# Design review: a minibinder for a MaoC-like domain-containing protein

The target was a MaoC-like domain-containing protein from Actinomycetes.

Target sequence: MTARVFATPADLLGAVGERLGTSSWRTVDQRTVDGFAEVTGDHQWIHRAGPAADAGPFGGPVAHGFLTLSLVVPMLDEVLRVDGASSVVNKGVDALRFTAPVPAGGRVRVTAELASAKSRPRDFVEAVLSVVVEIEGKLRPACKADLVMLYR

Starting binder sequence: MTLAEMSRDIVRKVRDQEINSDQLSALLARLAREARRQGKTPEELRAIFVKQGVKLKLDPEDLEDAAIYLRFMWKDAEAAEKAAQ

The two are predicted to dock like this:
Amino acid sequence: MTARVFATPADLLGAVGERLGTSSWRTVDQRTVDGFAEVTGDHQWIHRAGPAADAGPFGGPVAHGFLTLSLVVPMLDEVLRVDGASSVVNKGVDALRFTAPVPAGGRVRVTAELASAKSRPRDFVEAVLSVVVEIEGKLRPACKADLVMLYR
Amino acid sequence: MTLAEMSRDIVRKVRDQEINSDQLSALLARLAREARRQGKTPEELRAIFVKQGVKLKLDPEDLEDAAIYLRFMWKDAEAAEKAAQ
């Protein structure tokens, strides 16, 4: 799969409503989950490999919801690029829902749509990317959200 | 099969947890292409699909997700037709 490429931030203004694409599958392994726990301090037992998680509500350890959301950033590099942008800033996240747990060792991918784009002061373009994160082999998405991005 | 019958079959599979999102998207792509062949608008197709979801009492969150995937597949079908022109 190849990323949708925009030559400048202004080109986003002409693409509102378009499906930007879907990333490749990405494994969320236990090492990644453990690293996120270490960095954030979120050491809940449901994220740790072991008998407690295996006996728990998900049948094994699961990724943190916020880890899954955070992984959208690198996955979006496979979906779109704005070559002429000197900077990209995460302004906000709207309508976030975590809808199914991601098993540690499972694979995820993102699909994005350009829901809106508008000019902002100082040559920024504000884009809203509606994203759905799928879990390989599952029906319900890991999460869905509207990402508010600023491109300059 | 009618668009309503196609929609009903898809909704049943979702309700009964018989498919994953990749399989759902494939079925919705066929539905979208057929609706476009019949000259339907995306709003008309969505209404037909949602009506079947309500009738079969599909979980509202699952129906919302399926409708999102349907919108994606509509856009793909539209783009493929424009590229063929």

All structures and binding outcomes here were predicted by computation, and none was measured.

## Step 1: E61D and D76N

With E61D and D76N, both in binder helix 4, predicted affinity was far lower than for the starting design. E61 had only grazed target K144, whereas D76 had packed against target R19 and formed a salt bridge with it. The variant could not be placed reliably on the target. Asparagine keeps the size of aspartate but drops its charge, so losing that bridge was a plausible cause, although the two swaps were not separated.

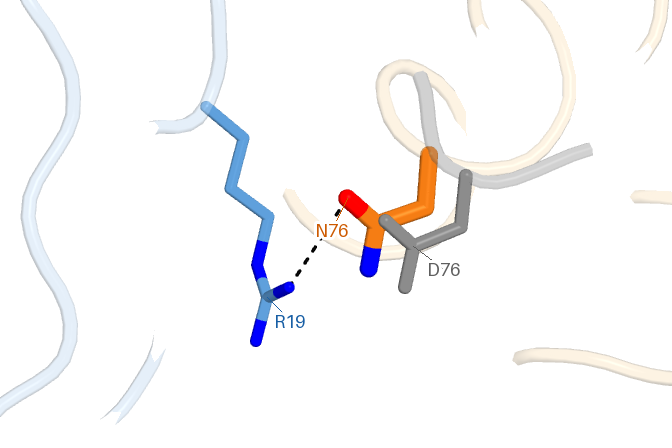
D76N beside target R19, with the old side chain in gray, the new one in orange and the target residue in blue. Each close-up shows one of several predicted models, with close polar atoms joined by dashes; only those that persist from model to model count as bonds in the text.

## Step 2: S21L and Y69V

Pairing S21L in helix 2 with Y69V in helix 4 was expected to hurt binding badly. Binder S21 had hydrogen-bonded to target E134 and to the backbone of target K138, while Y69 had rested against target V132 and E134. No dependable binding arrangement emerged afterward. Leucine is bulkier than serine and has no hydroxyl, and valine lacks the reach of tyrosine, so either swap could have done harm.

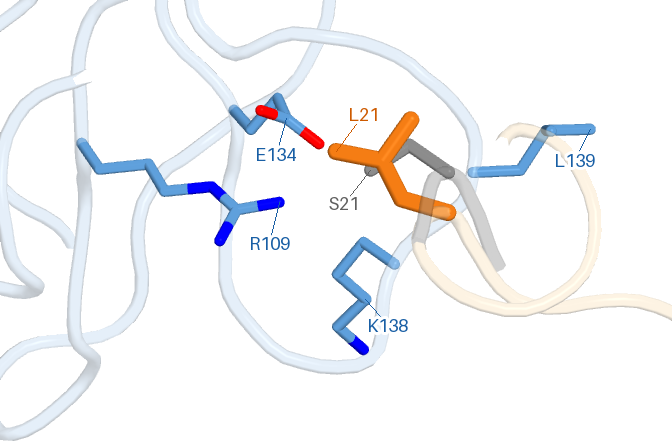
S21L overlaid on the earlier design's pose, with target R109, E134, K138 and L139.

## Step 3: Y69V

On its own, Y69V was far inferior to the starting design by the score. Without the ring that had lain against target V132 and E134, the binder's position became uncertain. Valine may have been too short to cover that strand surface, and its branching near the backbone also suits helices poorly. This swap was sufficient to cause a large loss like that of step 2, which left the effect of S21L unknown.

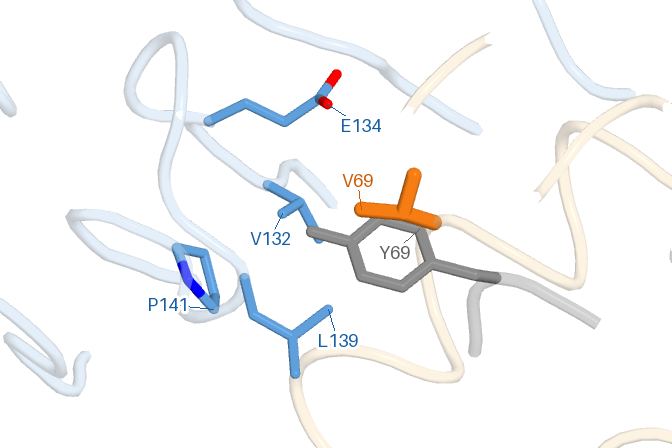
Y69V with target V132, E134, L139 and P141.

## Step 4: K75L

The predicted effect of K75L, in helix 4, was strongly negative. The lysine had donated a hydrogen bond to the backbone of target G17, and the leucine variant yielded no trustworthy complex. A hydrocarbon side chain can form neither hydrogen bonds nor salt bridges, which suggested that this position needed a suitable polar group.

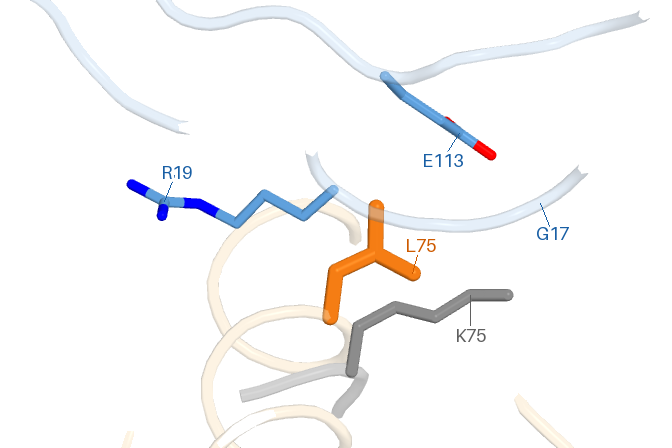
K75L near target G17, R19 and E113.

## Step 5: D76Q

A binder carrying D76Q in helix 4 was predicted to bind much more weakly than the starting design. The aspartate had paired with the positive charge of target R19, whereas the glutamine variant had no well-defined placement. Glutamine can still hydrogen-bond, but it is neutral and longer. Made alone, this swap gave firmer support than step 1 to the idea that a short acidic side chain mattered here.

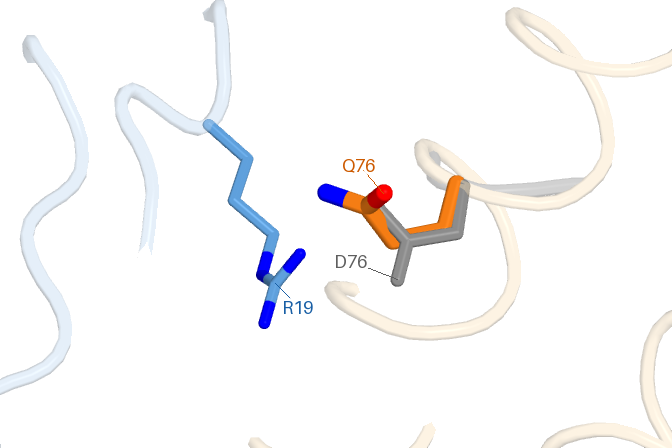
D76Q superimposed on the earlier design's pose, beside target R19.

## Step 6: D62N

Predicted affinity fell sharply with D62N, also in helix 4. Binder D62 had formed a salt bridge with R140 in a target loop, and the contacts of its replacement could not be assigned with confidence. Because the two side chains are nearly the same shape, the missing charge was the likeliest explanation. Binder D59, which had bridged to the same arginine, apparently could not compensate.

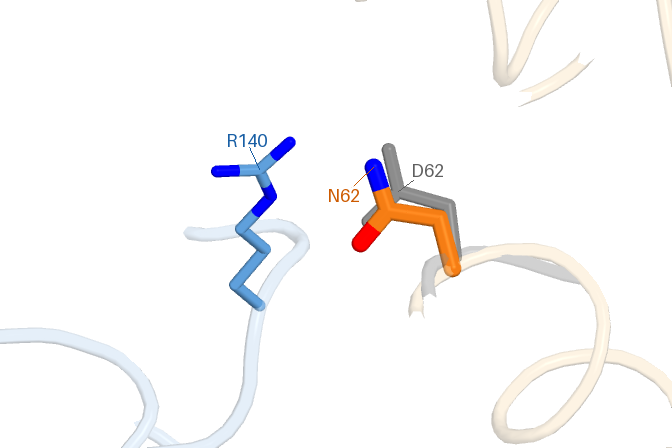
D62N laid onto the earlier design's pose, next to target R140.

## Step 7: N20T

With N20T, in the binder loop leading into helix 2, predicted affinity was far higher than for the starting design. The asparagine had packed against target G137 and K138. Threonine kept only the G137 contact, while neighboring binder S21 gained packing against target L139. The branched side chain may have settled the binder loop against the target loop, but these modest changes did not fully explain so large a gain. N20T was carried forward in the best design so far.

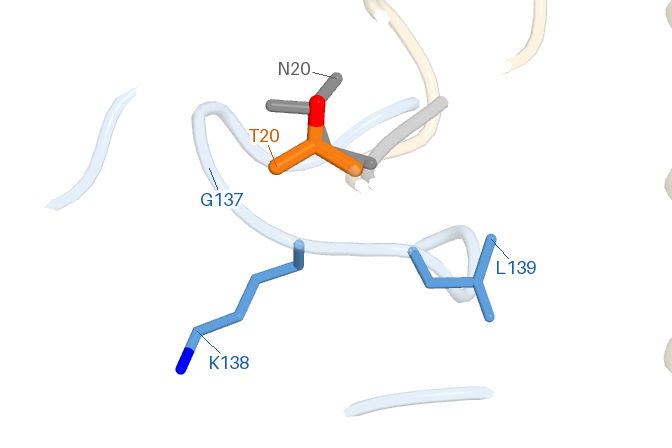
N20T alongside target G137, K138 and L139.

## Step 8: S21H and D76Q

Adding S21H and D76Q made a variant far inferior by the score to the best design so far. Binder S21 had fitted against target E134 and L139, hydrogen-bonding to E134 and the K138 backbone, and binder D76 had bridged to target R19. The new complex was too uncertain to interpret. Histidine might have crowded the serine's site, but D76Q had already been damaging alone, so no separate cost could be assigned to S21H.

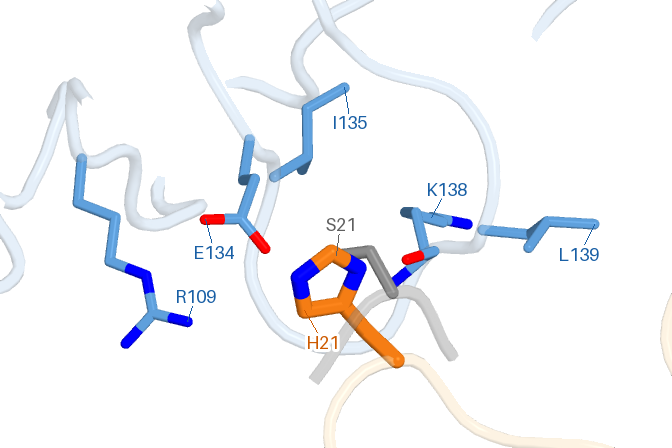
S21H overlaid on the earlier design's pose, among target R109, E134, I135, K138 and L139.

## Step 9: K75R

The helix 4 swap K75R was expected to hurt considerably. In the best design so far, the lysine had packed against target R19, and with arginine no reliable docking was found. Bringing one bulky, positive guanidinium group up to another may have been unfavorable. Taken with K75L, this suggested that polarity alone was not enough at binder position 75.

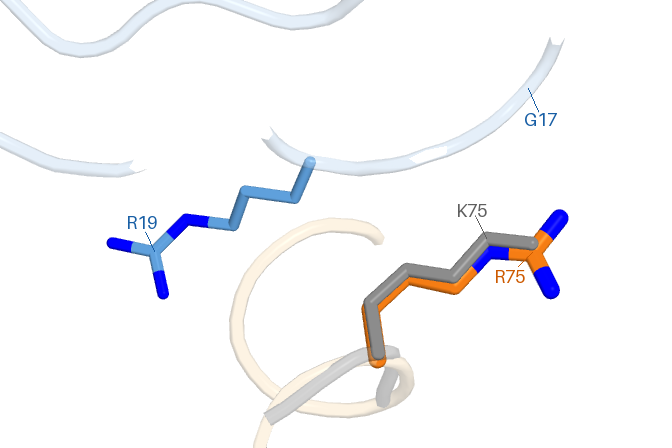
K75R with target G17 and R19.

## Step 10: L24F

In helix 2, L24F had a large negative predicted effect. The leucine had made only glancing contact with target L139, and the phenylalanine variant could not be positioned with any certainty. So faint a contact did not explain the loss. One possibility was that the larger ring disturbed the binder's own packing near the interface.

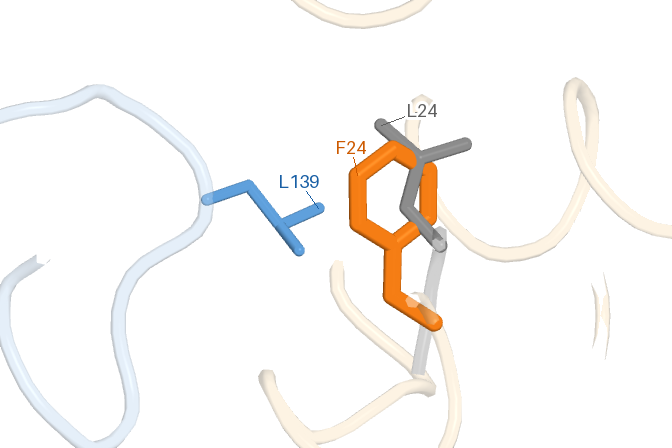
L24F beside target L139.

## Step 11: V14L and I19T

Together, V14L in helix 1 and I19T in the following loop left the design predicted to bind far more weakly. Binder V14 had packed against target L139, which binder I19 had just brushed. No credible bound arrangement remained. One swap added bulk and the other added polarity around the same hydrophobic target residue, and either might have spoiled the fit.

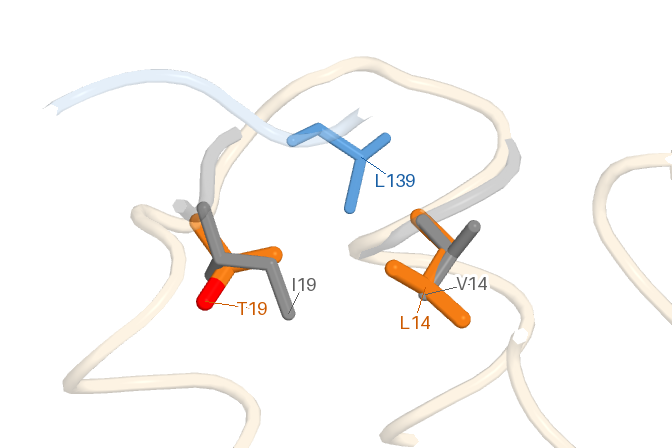
V14L and I19T superimposed on the earlier design's pose, around target L139.

## Step 12: F72W

The swap F72W in helix 4 was superior by the score to the best design so far. Phenylalanine had lain across target R19, T111, E113 and V132. Tryptophan kept all that packing and added a hydrogen bond to E113. Its broad ring and NH donor probably suited a patch that combined nonpolar surface with an acidic group.

The gain came even though binder S21 lost its packing against target L139, and binder Y69 lost its packing against target V132 and E134. F72W was kept along with N20T.

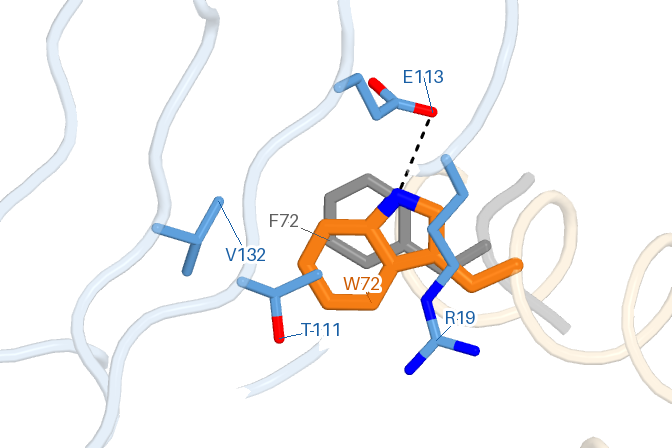
F72W against target R19, T111, E113 and V132.

## Step 13: I19F and D76Y

Predicted affinity was much lower when the loop swap I19F was combined with D76Y in helix 4. Binder I19 had scarcely reached target L139, while D76 had still held its salt bridge to target R19. The prediction gave no clear position for the variant. Removing the acid fitted the earlier losses at position 76, though the new ring at position 19 could also have contributed.

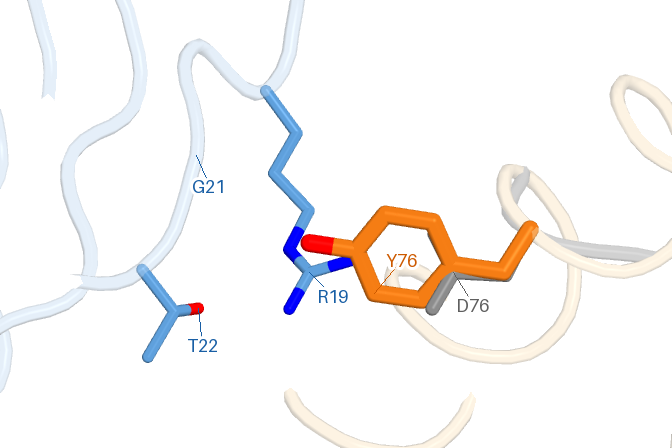
D76Y laid onto the earlier design's pose, with target R19, G21 and T22.

## Step 14: L24I

The predicted effect of L24I in helix 2 was negative. Isoleucine packed against target L139, which leucine had only skimmed. Elsewhere, binder D59 gained a salt bridge with target R140, and binder D65 lost packing against target K144. That loss, or isoleucine's poorer fit in a helix, may have outweighed the new contacts. As with L24F, keeping the position hydrophobic was not enough, and leucine stayed.

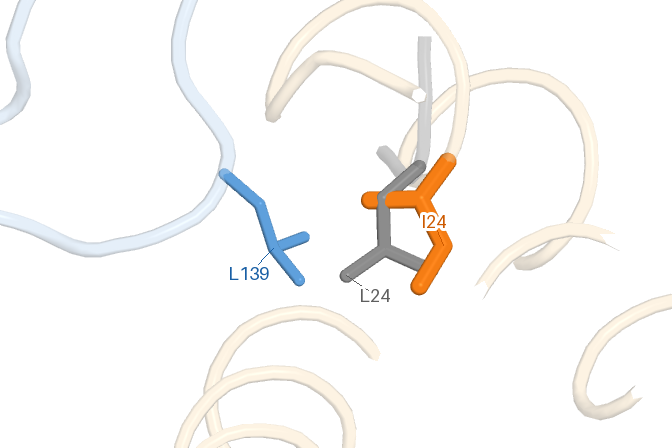
L24I next to target L139.

## Step 15: D22V and L24F

Two helix 2 swaps, D22V and L24F, were jointly expected to hurt a great deal. Binder D22 had formed a salt bridge with R109 on a target strand, and L24 had lightly touched target L139. The variant's placement was unreliable. Valine could not have kept the bridge, but L24F had caused a large loss by itself, so the importance of D22 remained unresolved.

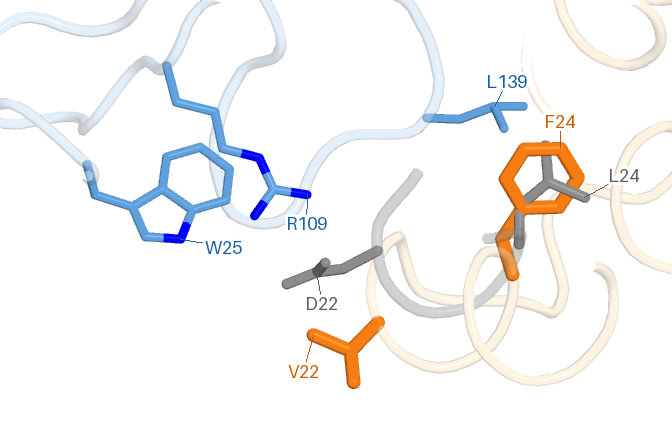
D22V and L24F overlaid on the earlier design's pose, with target W25, R109 and L139.

## Step 16: A67L and K75E

With A67L and K75E in helix 4, the binder was predicted to bind more tightly than the best design so far. Position 67 had no consistent target contact before or after. At position 75, the lysine's hydrogen bond to the backbone of target G17 gave way to a salt bridge between glutamate and target R19. Binder W72 also gained a backbone hydrogen bond with R19.

An acid facing this arginine plausibly offered an attraction that neither leucine nor arginine could, despite sitting close to the like charge of target E113. Still, A67L might have helped through the binder's own packing, so the credit belonged to the pair. Both swaps were carried forward.

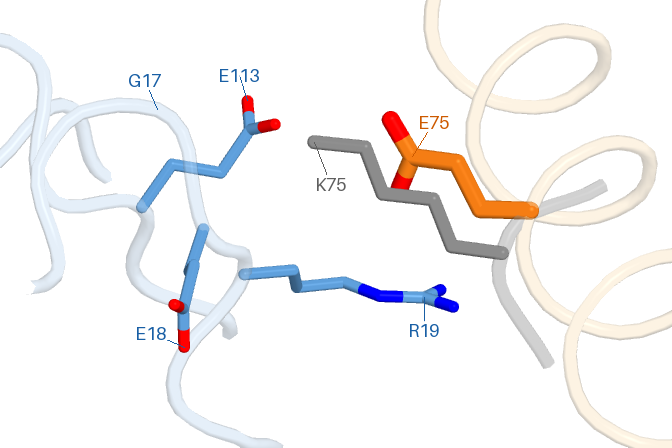
K75E near target G17, E18, R19 and E113.

## Step 17: D62E and E75P

By the score, the helix 4 combination of D62E and E75P was far inferior. At binder position 62, the salt bridge with target R140 was reduced to packing. At position 75, the bridge to target R19 disappeared, and proline made no lasting contact. New contacts from binder E61 to target R140 and from binder S21 to target L139 did not make up the difference.

The longer acid may have misplaced its charge, while proline removed a charge and could have distorted the helix. Their shares of the loss could not be separated.

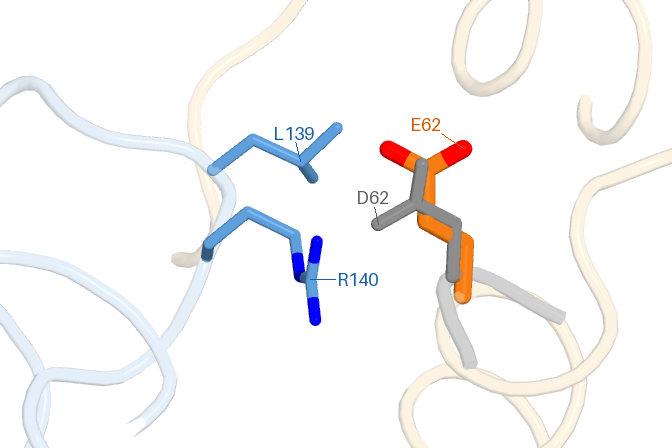
D62E with target L139 and R140.

## Step 18: T20N

Restoring the original loop residue with T20N left predicted affinity about the same. Threonine had packed against target G137, and asparagine again touched both G137 and K138. The contacts did not explain why a choice that mattered so much in step 7 now made little difference. The benefit of threonine may have depended on the rest of the binder, whose helix 4 had since changed. The best design so far retained T20.

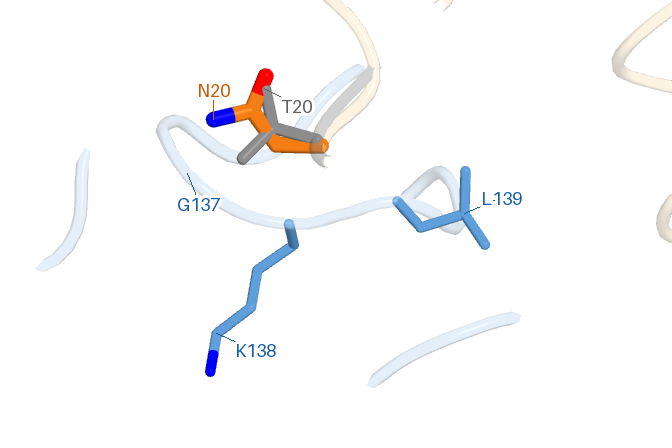
T20N alongside target G137, K138 and L139.

## Step 19: E61R and Y69L

The variant with E61R and Y69L, both in helix 4, was predicted to bind much more weakly. Binder E61 had formed a salt bridge with target R97, and Y69 had made marginal contact with target V132, E134 and P141. Neither replacement held a steady contact. Reversing the charge opposite an arginine was a plausible cause, but the earlier cost of Y69V meant that losing the tyrosine could not be dismissed. Neither swap was kept.

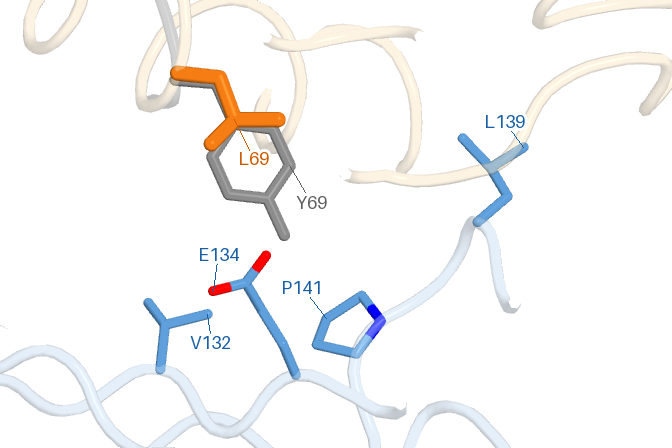
Y69L with target V132, E134, L139 and P141.

## The resulting design: N20T, A67L, F72W and K75E

The best design overall came from step 16. It was far superior to the starting design by the score, and its interface was predicted with confidence.

Final binder sequence: MTLAEMSRDIVRKVRDQEITSDQLSALLARLAREARRQGKTPEELRAIFVKQGVKLKLDPEDLEDALIYLRWMWEDAEAAEKAAQ

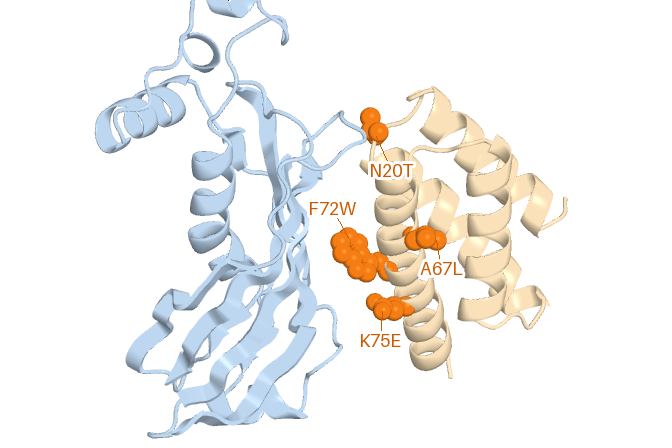
The whole final complex, with the target in pale blue, the binder in pale orange and the side chains changed by N20T, A67L, F72W and K75E as orange spheres.

## What this target wants from a binder

The predictions favored acidic side chains facing the target's basic residues. Binder D59 and D62 met target R140, E75 and D76 met target R19, and D22, E61 and D65 met target R109, R97 and K144, respectively. The evidence was strongest for aspartate at positions 62 and 76, where single swaps to neutral amides were very costly. Glutamate was preferred at 75, though it was tested only alongside A67L. Binder R71 supplied the opposite pairing, with target E113.

On the target's strand surface, the predictions favored tryptophan at binder position 72, covering target T111 and V132 while hydrogen-bonding to E113. Along the target loop, the modelled interface used compact binder residues: V14 against L139, T20 against G137, and S21 hydrogen-bonding to the K138 backbone and nearby E134. Asparagine served about as well at position 20 in the final design, and S21 was never changed alone.

The predictions argued against neutralizing D62 or D76, placing leucine or arginine at 75, shrinking Y69 to valine, and replacing L24 with phenylalanine or isoleucine. Proline at 75 and a positive charge at 61 also looked risky, on the weaker evidence of paired swaps. Even binder residues with little target contact in the final model, such as L24 and Y69, appeared safest left unchanged.